Single-residue changes in a minibinder against a dienelactone hydrolase domain-containing protein

The target is a dienelactone hydrolase domain-containing protein from Chloroflexota.

Target sequence: MKSTKKSFIIQTDSHALEAEFSIPNNSNHTPCVILCSPSPKFGGDMQNTVLIQISSELNQLGIASLKFNYRGVGNSTGETSNGSGELQDTIEVIRFIESIQEIDGSRIGIAGYSFGAWMALDSSTKNQKVKSICSIACPQNKLSLFSTLEIIQPKLFIIGDKDHDFPLGQFQFLSKRFNNPKQTEIISGGDHFFRGQEKLVAQLTADFFNNTL

Starting binder sequence: GRIIAVVFPADDELRRRVIRRRERRGHELLKIIPVETRGGRLWTVIIFRDPRNPDPRVRLILSDDIDLDD

The two are predicted to dock like this:
Amino acid sequence: MKSTKKSFIIQTDSHALEAEFSIPNNSNHTPCVILCSPSPKFGGDMQNTVLIQISSELNQLGIASLKFNYRGVGNSTGETSNGSGELQDTIEVIRFIESIQEIDGSRIGIAGYSFGAWMALDSSTKNQKVKSICSIACPQNKLSLFSTLEIIQPKLFIIGDKDHDFPLGQFQFLSKRFNNPKQTEIISGGDHFFRGQEKLVAQLTADFFNNTL
Amino acid sequence: GRIIAVVFPADDELRRRVIRRRERRGHELLKIIPVETRGGRLWTVIIFRDPRNPDPRVRLILSDDIDLDD
């Protein structure tokens, strides 16, 4: 399925955020997944390979995607923060996507990679419009913050079994604590970056949203 | 009525044509927001209202979708 990519800016209450909207051609009133980028402090932005692959796989299933840069990243205004500003940016992007004609506002998903997985989880506890959540390689200490909360949305947790930042046993312990509905996917041989396996991660993510949006 | 958001890289001729086109269609100009990004690139966001359309959703019109005919 062919798609159209559109670069633009989202004017929030305090900042202009650089964004890329990816819409399957001939689509009307489609579901949309918001894609939260990895850490700005390590050079992360919306052009991250995992996010690009997820956007592509979503579009092949008829699902739109929105990538965006947090404050202080790329052409977005403002300065990077310690997560609080980036959380606010993520919440504002959810409100934007919910409001536009091209998107079915009742079928909004959110996915994030690394730092972005924290943003996806945190913003979803603060916004009932998000219907489905995917957390990819979430930092261990951030995942633990949400593991005992009641989160009614379907959740997918993805980790590589060679991710040295998150030992597999710790991941299994923490993911078990989340309430249902939930799914886990362990990527055999996958490191923190999913090198050479970005398409597999993206297919699992897109299939999850196809089944839950 | 329905809110229409038109978003494009700053271009004075395009801005004037967008406003003319929307107003000919009976849309009310609500706001023009000039935006300077971190890299110094300038954008324009124009907010209109269509008073005859009750749809609460925002119609988003981006650069490549701007239709200036008639």

All structures and effects on binding described here are computed estimates, presumably reasonable but not measured.

The first candidate carries V7I, in strand 1 of the binder, where the valine only grazes target F8 and I9. With this change, the binder is predicted to hold the target about as tightly as the parent sequence does, and V7 is kept. The isoleucine remains at the fringe of the same residues, so one extra carbon apparently adds little useful packing.

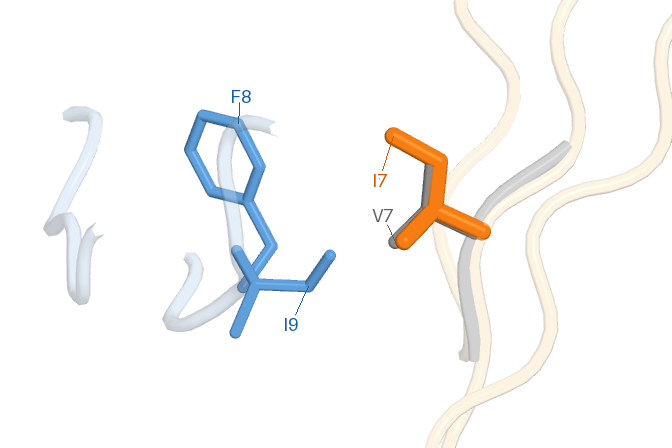
V7I beside target F8 and I9, with the old side chain in gray, the new one in orange and target residues in blue. Only one of the repeated predictions is pictured each time, with dashes for its possible hydrogen bonds; the text follows the consensus of the predictions, so the two can differ.

R59F puts an aromatic ring in strand 4 of the binder, replacing an arginine in faint contact with target Q101. The change is predicted to be highly unfavorable for binding and is dropped. The candidate cannot be placed on the target with confidence. So slight a contact does not explain so large a loss, although the arginine's charge or flexibility may matter.

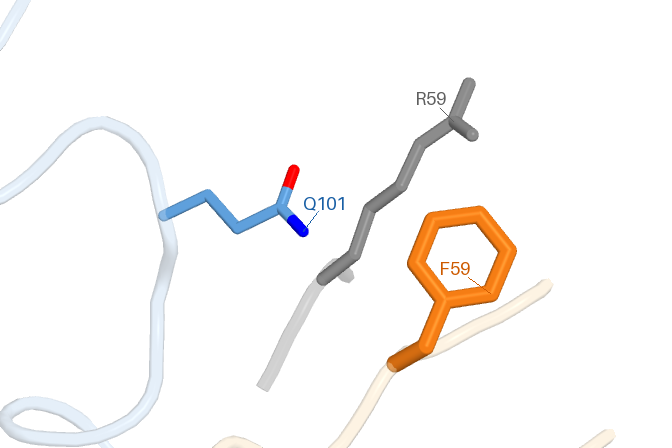
R59F shown with target Q101.

R38H alters a binder loop. The arginine hydrogen-bonds to the backbone of target G72 and G74, lies against G72, N75, S76 and T77, and shares a backbone hydrogen bond with N75. The model estimates that R38H greatly diminishes binding, so R38 stays. No reliable binding geometry emerges. Histidine is shorter and mostly uncharged, and probably cannot match the way arginine reaches along this target loop and donates hydrogen bonds to it.

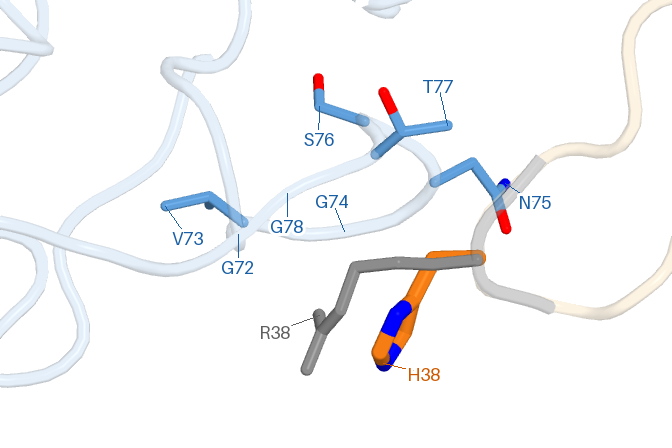
R38H alongside the target loop from G72 to G78.

In strand 4 of the binder, L60R replaces a leucine that rests against target F96 and I100. Should this change be made, recognition of the target is expected to deteriorate sharply, and the parent sequence is retained. The modelled complex is too uncertain to give new contacts. A likely cause is the cost of stripping water from a charged group to press it against nonpolar side chains.

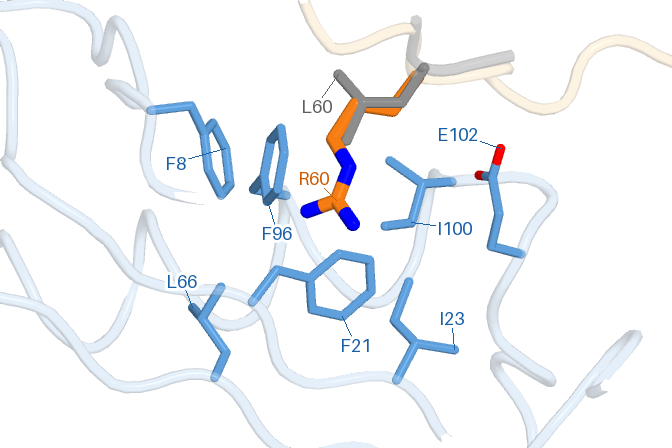
L60R laid onto the parent pose, with target residues including F8, F21, F96 and I100.

V58P changes a binder loop residue that both packs against target S99 and I100 and forms backbone hydrogen bonds with the main chain of S99 and Q101. With proline here, predicted binding gets much worse, and the change is set aside. The candidate has no well-defined position on the target. Proline lacks an amide hydrogen and restricts the backbone, either of which could disrupt the pairing between the chains.

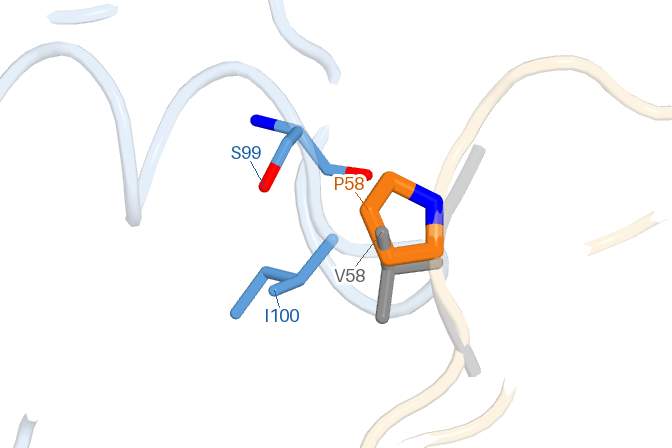
V58P superimposed on the parent pose, with target S99 and I100.

R2Q, in strand 1 of the binder, replaces an arginine that hydrogen-bonds to target Q101. This candidate is predicted to bind the target far more tightly, and it becomes the parent sequence. The glutamine also hydrogen-bonds to Q101, so the contacts alone do not account for the gain. Possibly a shorter, neutral side chain makes the bond with less loss of freedom, or eases repulsion within an arginine-rich binder.

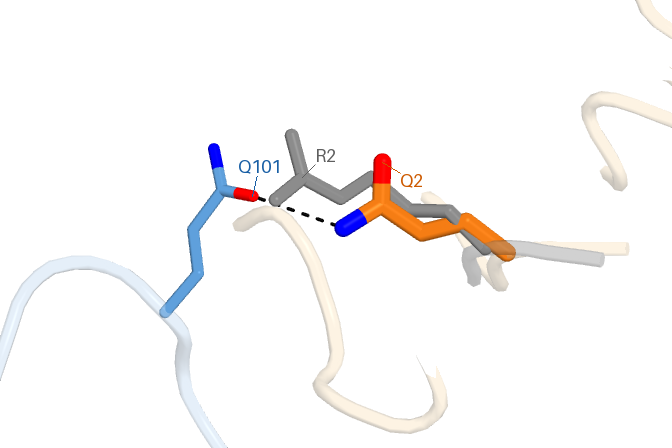
R2Q shown with target Q101.

V45I enlarges a residue in strand 3 of the binder that just reaches target I9. The change is computed to be favorable for binding and is carried forward along with R2Q. The isoleucine lightly brushes both I9 and Q11 of the target. Elsewhere, packing is lost between binder V7 and target I9, and between binder V58 and target S99. These shifts offer no clear explanation, though the larger side chain may fill the edge of the interface better.

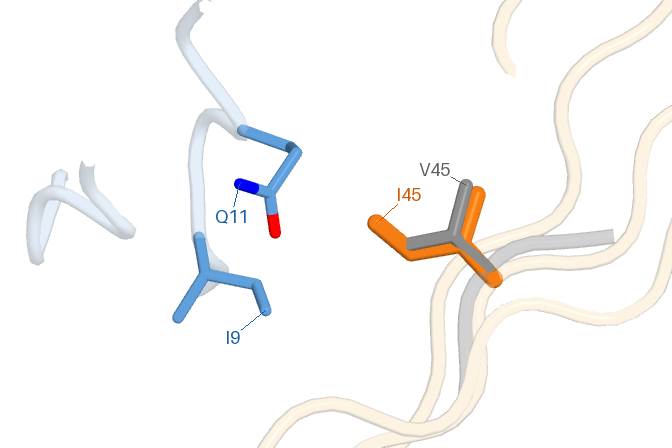
V45I near target I9 and Q11.

V58T adds a hydroxyl to the binder loop, where the valine now packs against target I100 while pairing with the backbone of S99 and Q101. The model estimates that binding is essentially unchanged, so V58 remains. Threonine preserves the backbone hydrogen bonds but gives up the packing on I100. Taken with V58P, this suggests that the position contributes mainly through its backbone.

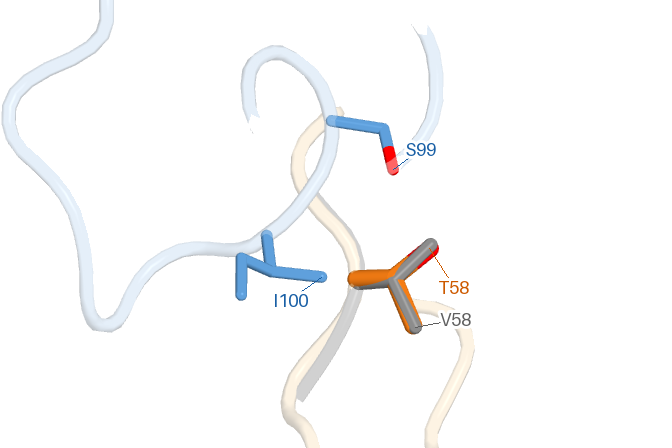
V58T beside target S99 and I100.

D67E lengthens an acidic loop residue near the binder's C terminus that has no persistent contact with the target. Should it be made, recognition is expected to continue more or less unaltered, and the change is not adopted. The glutamate finds no steady partner either, as might be anticipated when the same charge is kept outside the interface.

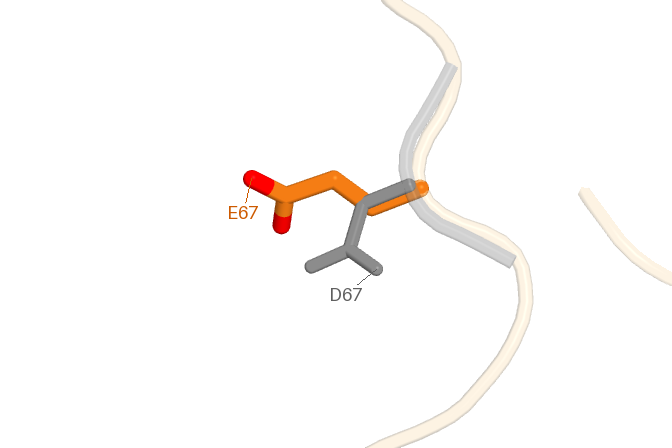
D67E, with no target residue close enough to be drawn.

E36Y lies in strand 2 of the binder, where the glutamate makes only glancing contact with target T77. For this change, modelled binding stays about where it was, and the parent sequence stands. The tyrosine is just as marginal to T77, while the backbone of binder G39 gains a hydrogen bond to target N75. Side chains alternate direction along a strand, so with binder V35 and T37 facing the target, position 36 probably points mostly away.

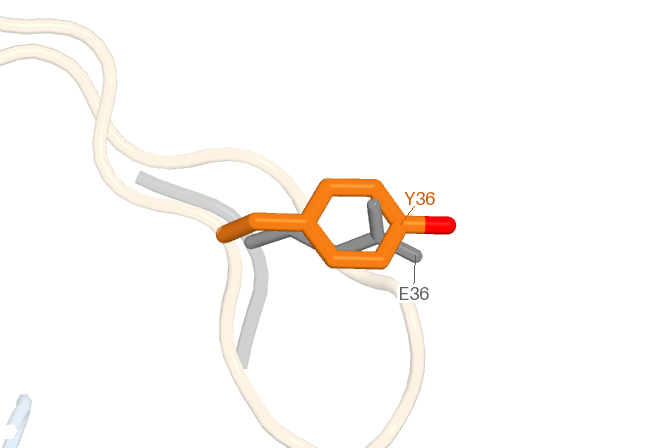
E36Y, with no target residue within drawing range.

R38D reverses the charge of the binder arginine that, in the current parent sequence, hydrogen-bonds to the backbone of target G72 and G74 and lies along G72, N75 and S76. The candidate is predicted to bind more loosely and is not kept. Aspartate retains the main-chain hydrogen bond with N75 and packs against N75 and T77, but the bonds to G72 and G74 disappear. As with histidine, the likely deficit is arginine's long reach as a donor, although the contacts do not show why this candidate keeps a defined pose.

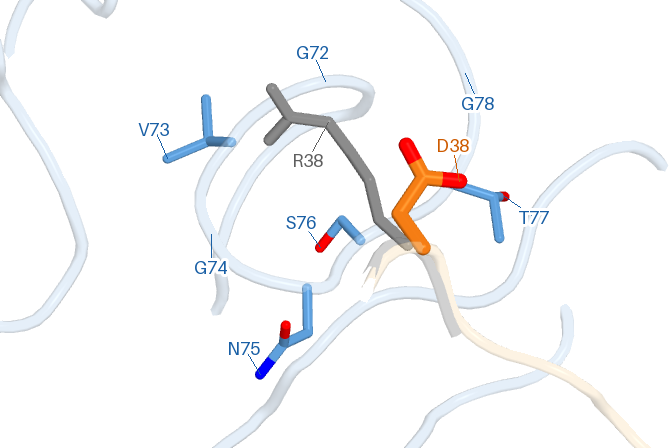
R38D alongside target residues G72 to G78.

D55N turns an acid into an amide at a binder loop position that only skims target Q101. The model estimates that this boosts binding, and D55N joins R2Q and V45I in the parent sequence. The asparagine hydrogen-bonds to Q101. Nearby, binder R57 trades its hydrogen bond to target H29 for one to the backbone of E98, and gains packing against I100. An amide can both donate and accept hydrogen bonds, which may suit Q101 and help seat the whole loop.

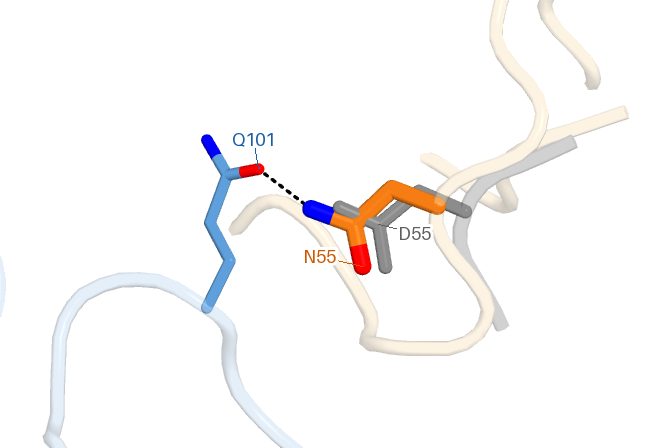
D55N shown with target Q101.

W43I, in strand 3 of the binder, replaces the tryptophan that lies against target F8 and I9. The change is predicted to be strongly unfavorable for binding, so W43 is retained. No dependable arrangement of the two proteins is found. Isoleucine is hydrophobic and well suited to strands, which suggests that this site needs the broad, flat surface of the indole ring.

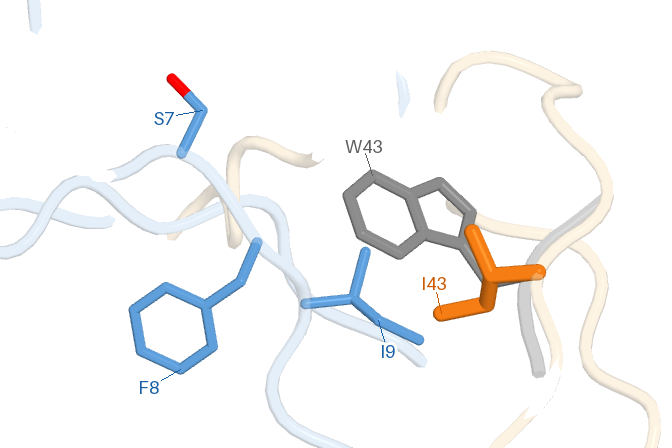
W43I laid onto the parent pose, with target S7, F8 and I9.

R59E places an acid in strand 4 of the binder, where the arginine now packs against target Q101. Should this change be made, recognition of the target is expected to deteriorate severely, and it is rejected. The glutamate still packs against Q101, so that contact does not explain the loss. Repulsion from the neighboring target E102 is plausible, but R59F suggests that removing the arginine is costly even without adding a negative charge.

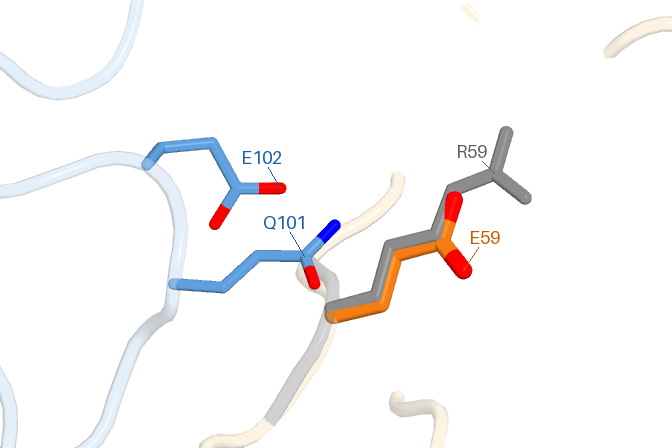
R59E near target Q101 and E102.

L60K replaces the binder leucine that by now nestles against target F21, F96 and I100, with its backbone hydrogen-bonded to E102. With lysine here, computed binding gets far worse, and L60 stays. The placement of the binder becomes uncertain. The result mirrors L60R and supports the inference that this hydrophobic patch does not accept a long, positively charged side chain.

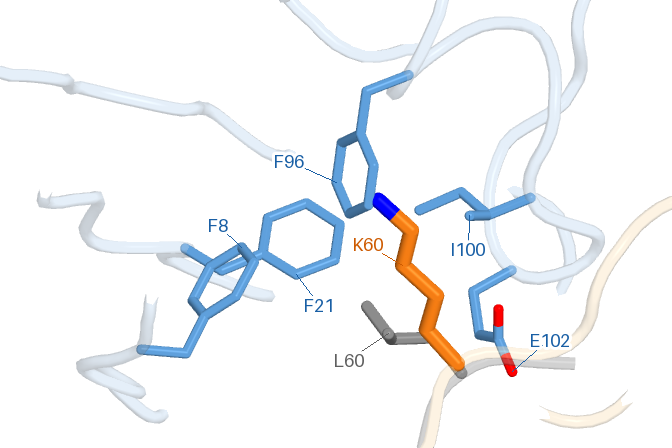
L60K superimposed on the parent pose, with target F8, F21, F96, I100 and E102.

I45R introduces a charge in strand 3 of the binder, where the isoleucine lightly touches target I9 and Q11. This candidate is predicted to hold the target more loosely, and I45 is kept. The arginine packs against Q11, so closer contact does not in itself mean a better design. Valine and isoleucine are both nonpolar and branched at the beta carbon, and may support the strand and its position near target I9 better than arginine does.

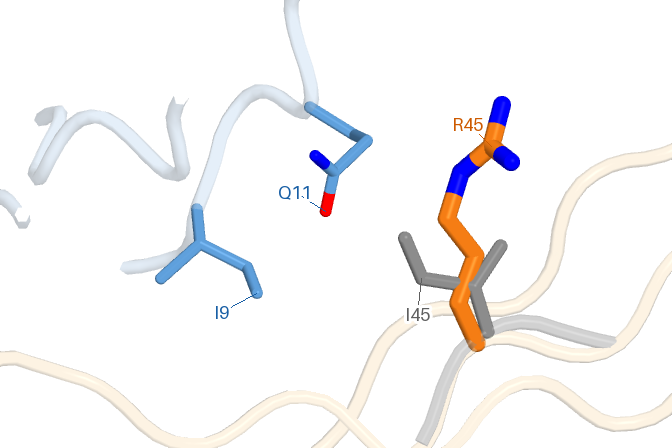
I45R near target I9 and Q11.

L62Q substitutes a polar side chain of similar size for a binder loop leucine that leans on target K6 and F8. The change is computed to be very unfavorable for binding and is discarded. The candidate yields no trustworthy pose. Leucine probably covers the ring of F8 and the hydrocarbon stem of K6, a role to which an amide is poorly suited.

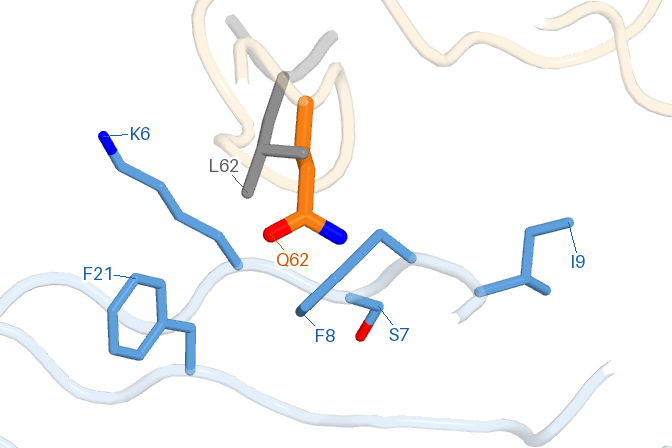
L62Q laid onto the parent pose, with target K6, S7, F8, I9 and F21.

R59V puts a short, strand-favoring residue in place of the binder arginine that rests on target Q101. The model estimates that binding is greatly diminished, and the parent sequence is unchanged. The complex is too ill-defined for contacts to be assigned. Aromatic, acidic and small aliphatic replacements all fare badly here, which points to a need for arginine's length or positive charge, perhaps because target E102 is close, although no salt bridge is seen.

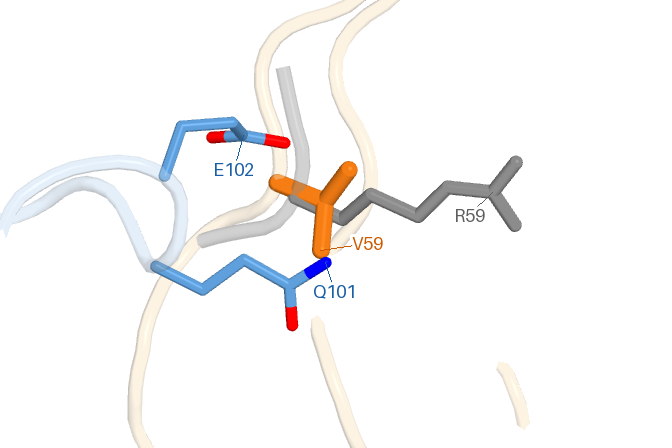
R59V superimposed on the parent pose, with target Q101 and E102.

The best design overall carries R2Q, V45I and D55N. It is predicted to bind far better than the starting sequence, and its interface is modelled with confidence.

Final binder sequence: GQIIAVVFPADDELRRRVIRRRERRGHELLKIIPVETRGGRLWTIIIFRDPRNPNPRVRLILSDDIDLDD

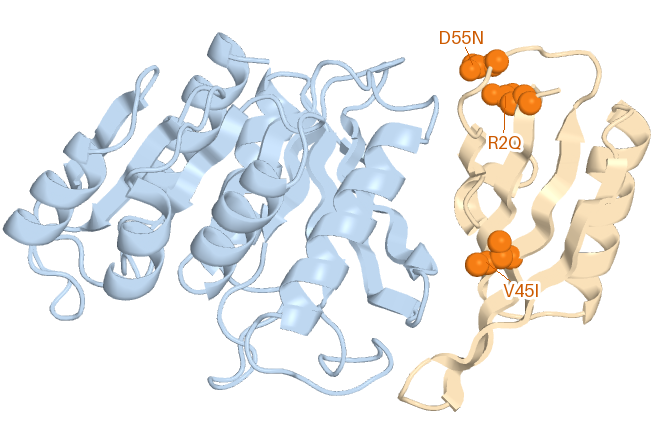
The whole final complex, with the target in pale blue, the binder in pale orange and the side chains changed by R2Q, V45I and D55N as orange spheres.

The predictions favor a binder that covers the target's nonpolar surface with a large aromatic residue at position 43, against target F8 and I9, and with leucines at 60, against F21, F96 and I100, and at 62, against K6 and F8. They also favor arginine at binder position 38, to hydrogen-bond with the backbone of target G72 and G74. Further contacts, not tested by any change, join binder V35 to target I9, binder T37 to target N75, and binder D65 to target K6 through a salt bridge.

Around target Q101, the preferred binder has neutral amides at positions 2 and 55, arginine at 59, and a residue at 58, such as valine or threonine, whose backbone can pair with the target's. Isoleucine is the best of the residues tried at binder position 45, while the changes tried at 7, 36 and 67 make little difference. The predictions argue against a positive charge at 45 or 60, a polar side chain at 62, a smaller aliphatic residue at 43, proline at 58, and the loss of arginine at 38 or 59.